Side-chain swaps in a minibinder against PrtN

The target was the pyocin activator protein PrtN from Marinagarivorans cellulosilyticus.

Target sequence: MMPAEADLEREIYTSLFEAYGPVVTGKALWSALGYISDDAFRMSISRGEMPIPLFGIEKRRGRYALVKEVARFLAQQRTQNLESPKREEVNYVTVER

Starting binder: SDMTVEELFELAKEAMKEDENGDGDEAVNILIAAAILLAYEALKEELKEKGEKTTPENFDEYEESDEFEEAVQKNLKKLWEEIEKEIEEEQ

Predicted starting complex, target first:
Amino acid sequence: MMPAEADLEREIYTSLFEAYGPVVTGKALWSALGYISDDAFRMSISRGEMPIPLFGIEKRRGRYALVKEVARFLAQQRTQNLESPKREEVNYVTVER
Amino acid sequence: SDMTVEELFELAKEAMKEDENGDGDEAVNILIAAAILLAYEALKEELKEKGEKTTPENFDEYEESDEFEEAVQKNLKKLWEEIEKEIEEEQ
């Protein structure tokens, strides 16, 4: 029998993947993480308080996350299994205009 | 160092074939880059239809817009779906 958190994670993952594919960005991303605004989201990033890994592009504002990481985070939050917040880094790439 | 959307698409497809059970970070980075380039092409086409030229200010404003976010999200999903379809067809 799988744990209740793992069942919830799969359910969230399936829903998010069906909506967005493997990667989520923008309002969909920060609202899923529980931020009330883009500004709150970016403040959390600047303070090193991001609970999941993010991707970004050098010199650009966009931030991206794997849907699987969002689902894992949300399942953990819903079951209250987090003992301490994790600090995650932004992975940058370069895109030519 | 400058790759086209078509080149990035093929690179992402090969990365997905090679790393199905791995982390997948390489394919994701490539997909993000391709999705952004597609959004840039859409901006360029829109400006051309209006008879306007591309400027750094046009890109800066676009990159901060809801339209850009929505385009990139849509492009990511479409690229993923197209790559999976091609992988399946090649088998």
């Amino acid at each position: 029998m799988m744990p209740a958190e793992a069942d919830l994670e799969r359910e969230i993952y399936t829903s998010l993947f069906e909506a967005y594919g493997p990667v989520v960005t923008g309002k969909a991303l920060w609202s899923a993480l529980g931020y009330i605004s883009d500004d709150a989201f970016r403040m959390s990033i600047s303070r090193g308080e991001m609970p999941i890994p993010l991707f970004g592009i050098e010199k650009r504002r966009g931030r991206y996350a794997l849907v699987k990481e969002v689902a894992r985070f949300l399942a953990q939050q819903r079951t209250q299994n987090l003992e301490s917040p994790k600090r995650e880094e932004v992975n940058y790439v370069t895109v030519e205009r | 160092s400058d790759m086209t959307v078509e080149e990035l698409f093929e690179l992402a497809k090969e990365a997905m074939k090679e790393d199905e059970n791995g982390d997948g970070d390489e394919a994701v980075n490539i997909l993000i880059a391709a999705a952004i380039l597609l959004a840039y092409e859409a901006l360029k086409e829109e400006l051309k239809e209006k008879g306007e030229k591309t400027t750094p200010e046009n890109f800066d404003e676009y990159e901060e817009s809801d339209e850009f976010e929505e385009a990139v999200q849509k492009n990511l999903k479409k690229l993923w779906e197209e790559i999976e379809k091609e992988i399946e067809e090649e088998q």

No binder here was made or tested; all structures and binding effects are computed predictions.

Trial 1 applied L37->K + E63->R to the starting binder, the first template. L37, in helix 2, had rested against target V95, and E63, in helix 3, had formed salt bridges with target R60 and R97. Of the two designs, the template was predicted to bind better. The variant could not be placed reliably on the target. Charge reversal beside two arginines was a plausible cause, though the lysine may also have contributed.

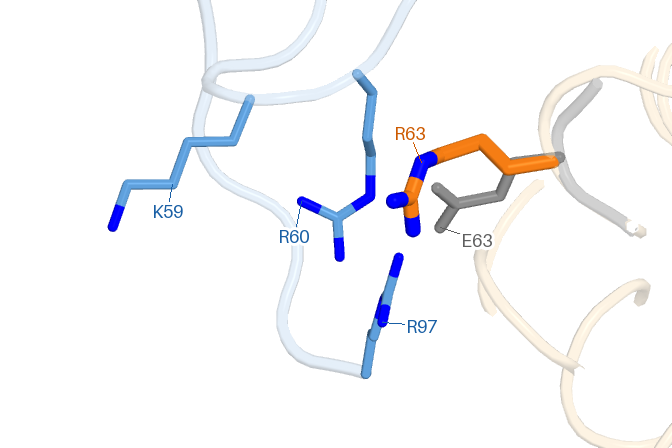
E63->R overlaid on the earlier pose near target R60 and R97, with the old side chain gray, the new one orange and target residues blue. The close-ups each come from a single predicted structure, whose polar contacts are dashed; the text follows the consensus of the predictions, so the two can differ.

Trial 2 was E63->G + E69->R + V72->L. E63 had paired with the target arginines. In helix 4, E69 had touched target G26 and hydrogen-bonded to the target K27 backbone, while V72 had met target Y64. The change seemed to hurt predicted binding badly. No dependable pose emerged; losing both acids may have mattered, but the swaps could not be separated.

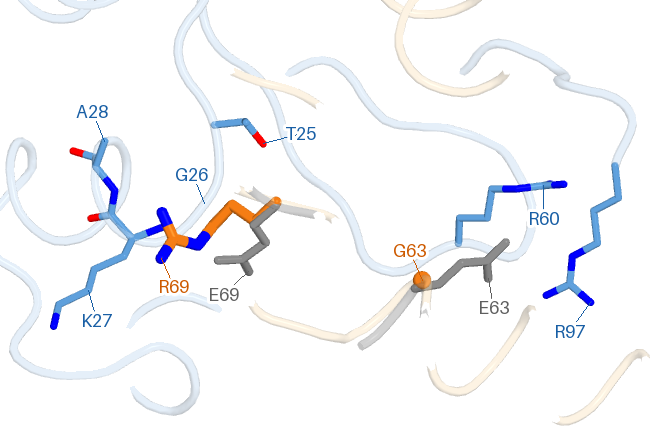
E69->R and E63->G overlaid on the earlier pose, with target G26, K27, R60 and R97.

Trial 3 was Q73->N, in helix 4. The glutamine had hydrogen-bonded to the backbone of target Y20, V23 and T25. For binding, the swap was predicted to be detrimental, and the variant's placement was uncertain. Asparagine keeps the amide but is one carbon shorter, so it probably could not reach the same backbone groups.

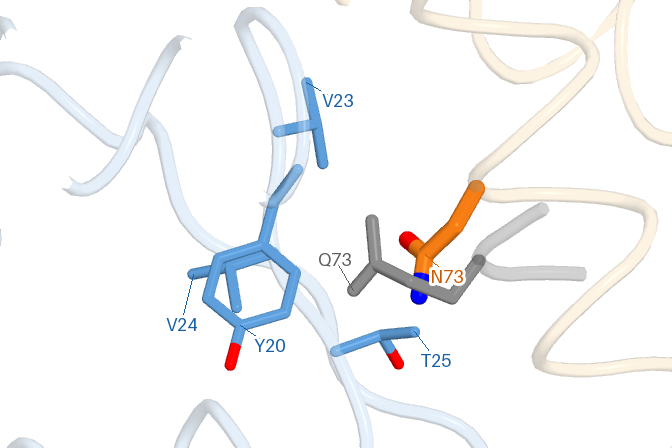
Q73->N with target Y20, V23, V24 and T25.

Trial 4 was I32->F + E63->Y. I32, in helix 2, had nestled among target F55, I57 and Y64, and E63 had bridged to target R60 and R97. Modelled binding worsened sharply, leaving no trustworthy pose. Phenylalanine may have crowded the hydrophobic patch, and tyrosine could not supply a negative charge; either might have been responsible.

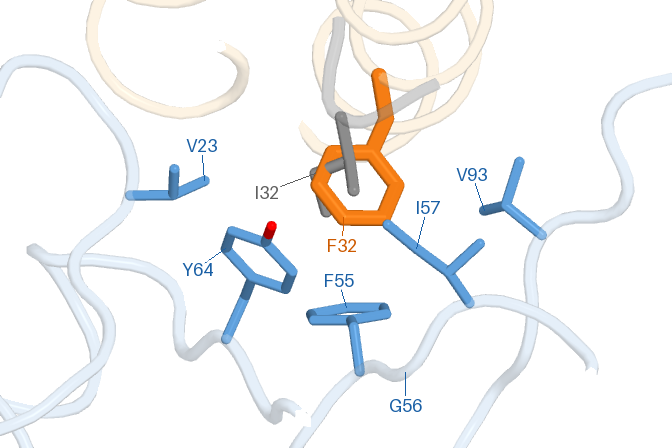
I32->F with target F55, I57 and Y64.

Trial 5 considered Y40->W, in helix 2, where tyrosine had hydrogen-bonded to target R60 and lain against target R97. This improved predicted binding greatly, and the variant became the template. Tryptophan gave up the hydrogen bond but stayed against R97. Its broader ring may have offered a better surface for the arginine and neighboring target residues.

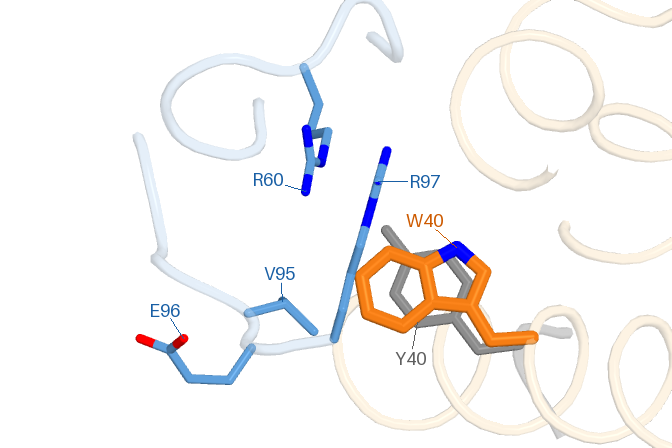
Y40->W with target R60, V95, E96 and R97.

Trial 6 was N29->D + D60->N + Q73->A. N29, in helix 2, had touched target F55 and V93; D60, in helix 3, had formed a salt bridge with target R97; and Q73 had bonded to the target backbone. The template was by far the better predicted binder, and the variant had no reliable placement. Removing the glutamine amide fitted the loss in trial 3, but the missing salt bridge or a new charge beside hydrophobic residues could also have counted.

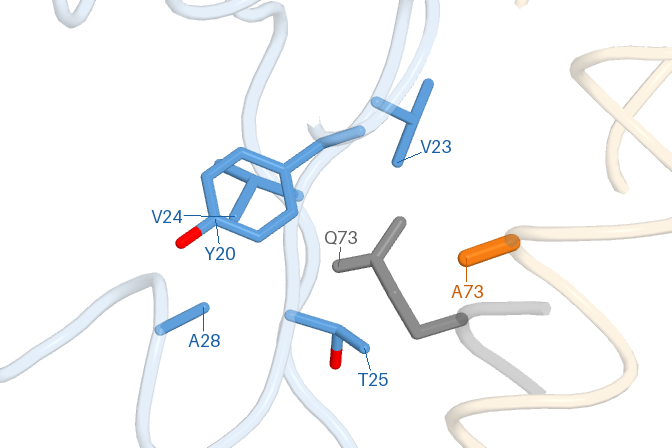
Q73->A with target Y20, V23, V24 and T25.

Trial 7 was N29->Y, replacing the asparagine that lay against target F55 and V93. The change appeared to hurt computed binding. Tyrosine touched the same two residues, and binder W40 gained contact with target R60, so the contacts did not explain the decline.

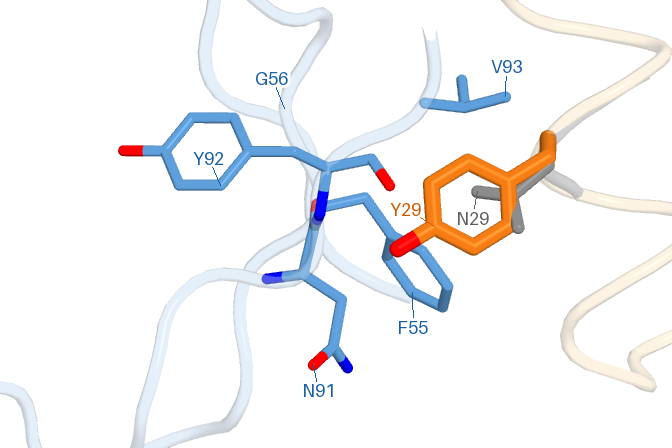
N29->Y with target F55, Y92 and V93.

Trial 8 was D23->N, at a binder loop residue that had formed a salt bridge with target K68. The swap was predicted to be detrimental. Asparagine made no lasting contact, and binder D2 came near the like-charged target E96. Since the two side chains are similar in size, the lost charge was the likely cause.

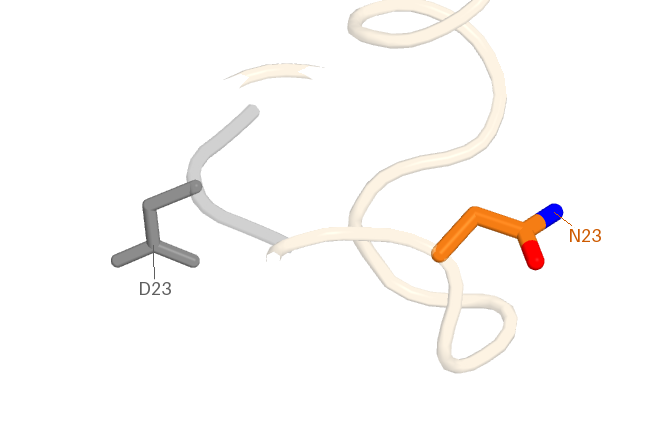
D23->N, with no target residue near enough to draw.

Trial 9 was G22->E, at a binder loop glycine with no persistent target contact. Predicted binding worsened. Glutamate found no partner either, although binder W40 picked up target R60. The loop may have needed a backbone shape that glycine adopts more easily.

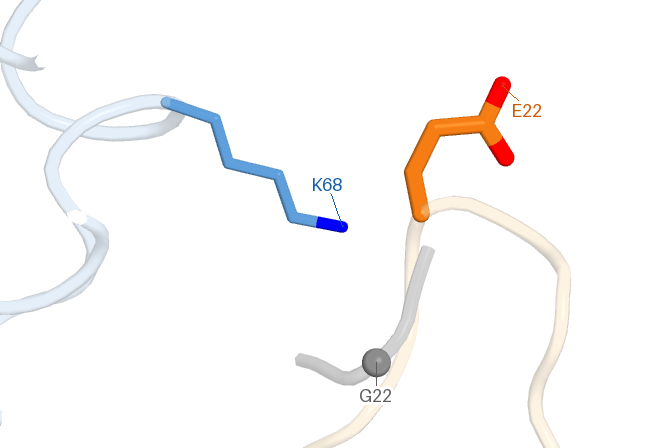
G22->E with target K68.

Trial 10 considered N29->Y + E69->D + E88->A. N29 had touched target F55 and V93. E69 had contacted target G26 and the K27 backbone, but also sat near the like-charged target D38. E88, in helix 4, had made no regular contact. The combination improved modelled binding and became the template.

Binder Y29 lay against target F55, D69 touched and hydrogen-bonded to target Y64, and A88 remained free. Elsewhere, binder D25 gained a salt bridge with target K68, binder F68 met target I57, and binder L76 met target P22. Binder D25 and V28 left target F55, and binder I32 left target I57. The shorter acid at 69 may have helped by finding Y64 and avoiding D38. It was not tried alone, however, and N29->Y by itself had been unfavorable.

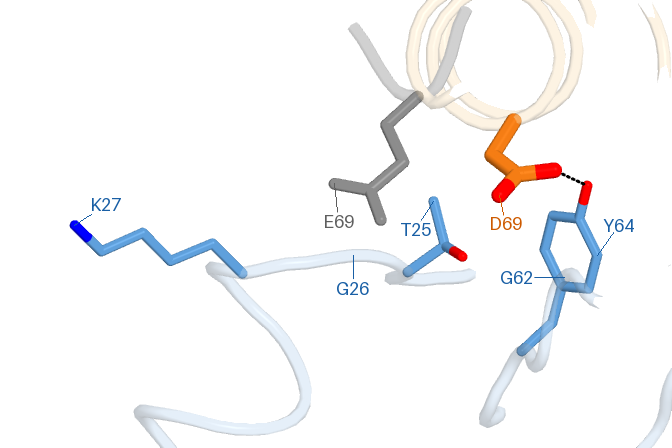
E69->D with target G26, K27 and Y64.

Trial 11 applied G22->E to the new template, whose glycine also lacked a stable target contact. Of the two, the template was expected to bind better. Glutamate again had no partner. Binder D23 and D25 both lost their salt bridges to target K68 and binder I36 left target V95, while contacts with target F55 and I57 returned. This suggested that the glycine helped position the nearby acids.

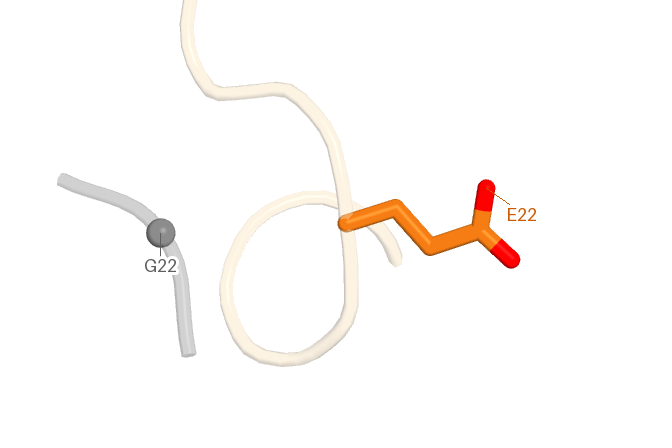
G22->E, with no target residue within drawing range.

Trial 12 was D25->P, in helix 2, where aspartate had paired with target K68. The change seemed to hurt predicted binding. Proline only grazed target F55, and the binder shifted: its V28 traded target L66 for V23 and F55, its I32 regained target I57, and its I36 left target I57 and V95. Both the lost charge and proline's rigid backbone could have contributed.

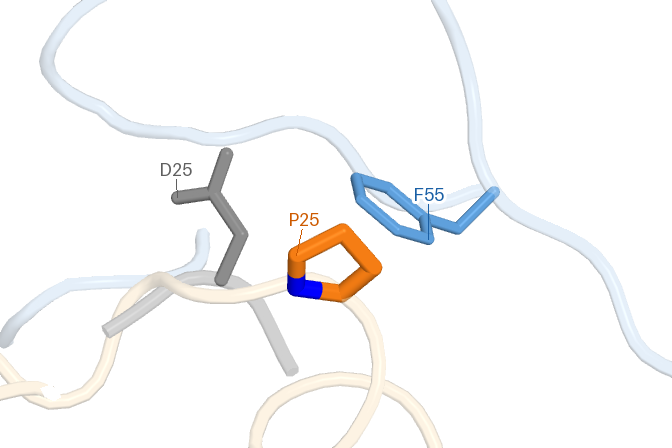
D25->P with target F55.

Trial 13 was W40->L + L43->F, both in helix 2. W40 had rested on target V95, E96 and R97, while L43 had no consistent target contact. The pair was predicted to be beneficial and was carried forward as the template. Neither new side chain engaged the target steadily, but binder F68 gained contact with target R60. The benefit may have been indirect, through packing within the binder, and could not be assigned to either swap.

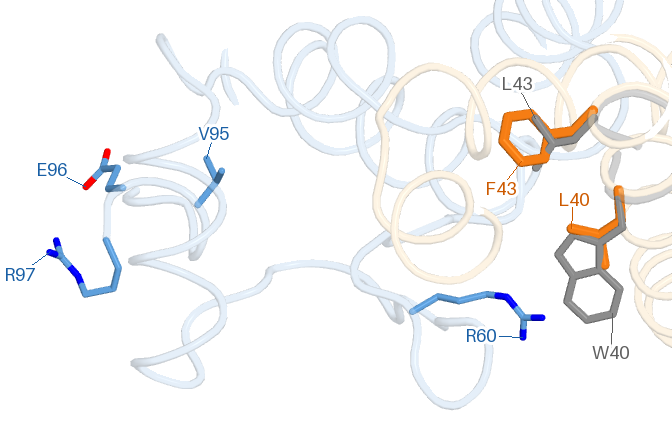
W40->L and L43->F with target R60, V95, E96 and R97.

Trial 14 was V28->F + D69->V. V28, in helix 2, had sat against target P22 and L66, and D69 had hydrogen-bonded to target Y64. Computed binding fell steeply, and no credible pose was found. The ring may have been too large for the valine's place, while valine at 69 could not keep the hydrogen bond.

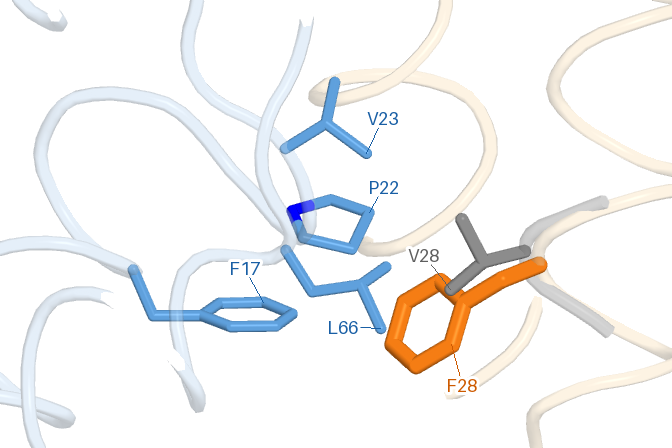
V28->F overlaid on the earlier pose, with target F17, P22, V23 and L66.

Trial 15 considered D19->T, at a binder loop position with no sustained target contact. It left predicted binding about the same, and the template was kept. Threonine also stayed clear of the target, which probably explained the tolerance.

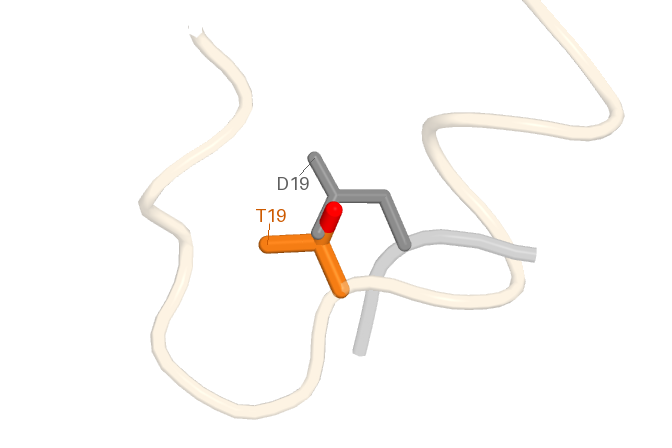
D19->T, with no target residue close enough to show.

Trial 16 was E63->G + D69->A + V72->T. E63 had formed a salt bridge with target R60, and D69 and V72 had both contacted target Y64. The template was much the better predicted binder. G63 only brushed target R60 and R61, and A69 only brushed target T25 and Y64. T72 kept contact with Y64 and binder I32 gained it, but binder Q73 lost target V23. Losing the salt bridge and hydrogen bond together was a likely reason.

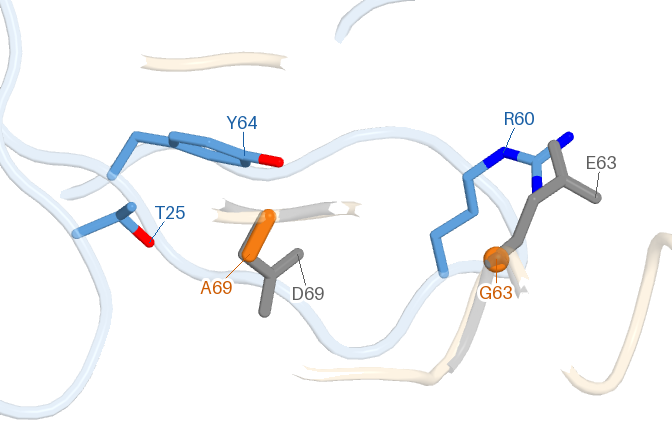
D69->A and E63->G with target T25, R60 and Y64.

The best design came from trial 13 and differed from the start by N29->Y + Y40->L + L43->F + E69->D + E88->A. It was predicted to bind far better, with a confidently modelled interface.

Final binder: SDMTVEELFELAKEAMKEDENGDGDEAVYILIAAAILLALEAFKEELKEKGEKTTPENFDEYEESDEFDEAVQKNLKKLWEEIEKEIAEEQ

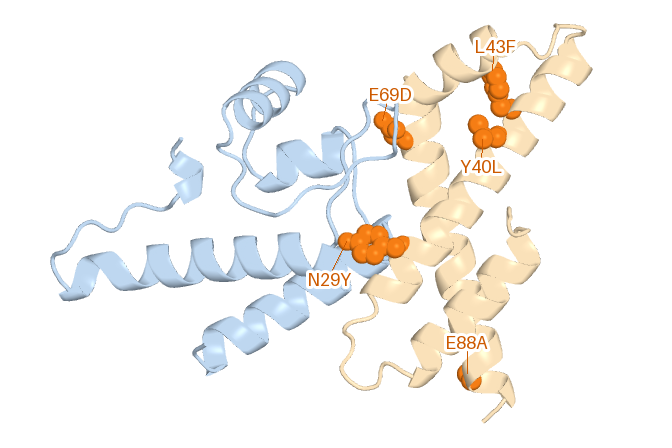
The final complex, with the target pale blue, the binder pale orange and the changed side chains as orange spheres.

The predictions favored a binder with a hydrophobic core of contacts and well-placed polar groups around it. Binder V28, Y29, I32 and I36 covered target P22, L66, F55 and I57, while binder V72 met target Y64, and binder L76 and W80 covered target F17, P22 and V23. Binder position 73 favored glutamine, long enough to reach the target backbone at T25, and binder K77 bonded to the backbone of target E18. Acids suited binder positions 23 and 25, facing target K68, and 63, facing target R60 beside binder F68. Aspartate at 69 supplied a hydrogen bond to target Y64. Tryptophan at 40 helped early but proved dispensable alongside F43.

The predictions argued against shortening binder Q73, neutralizing D23, or placing glutamate at 22 or proline at 25. They also disfavored removing the acids at 63 and 69 or putting phenylalanine at 28 or 32, although those swaps were only tried in combinations.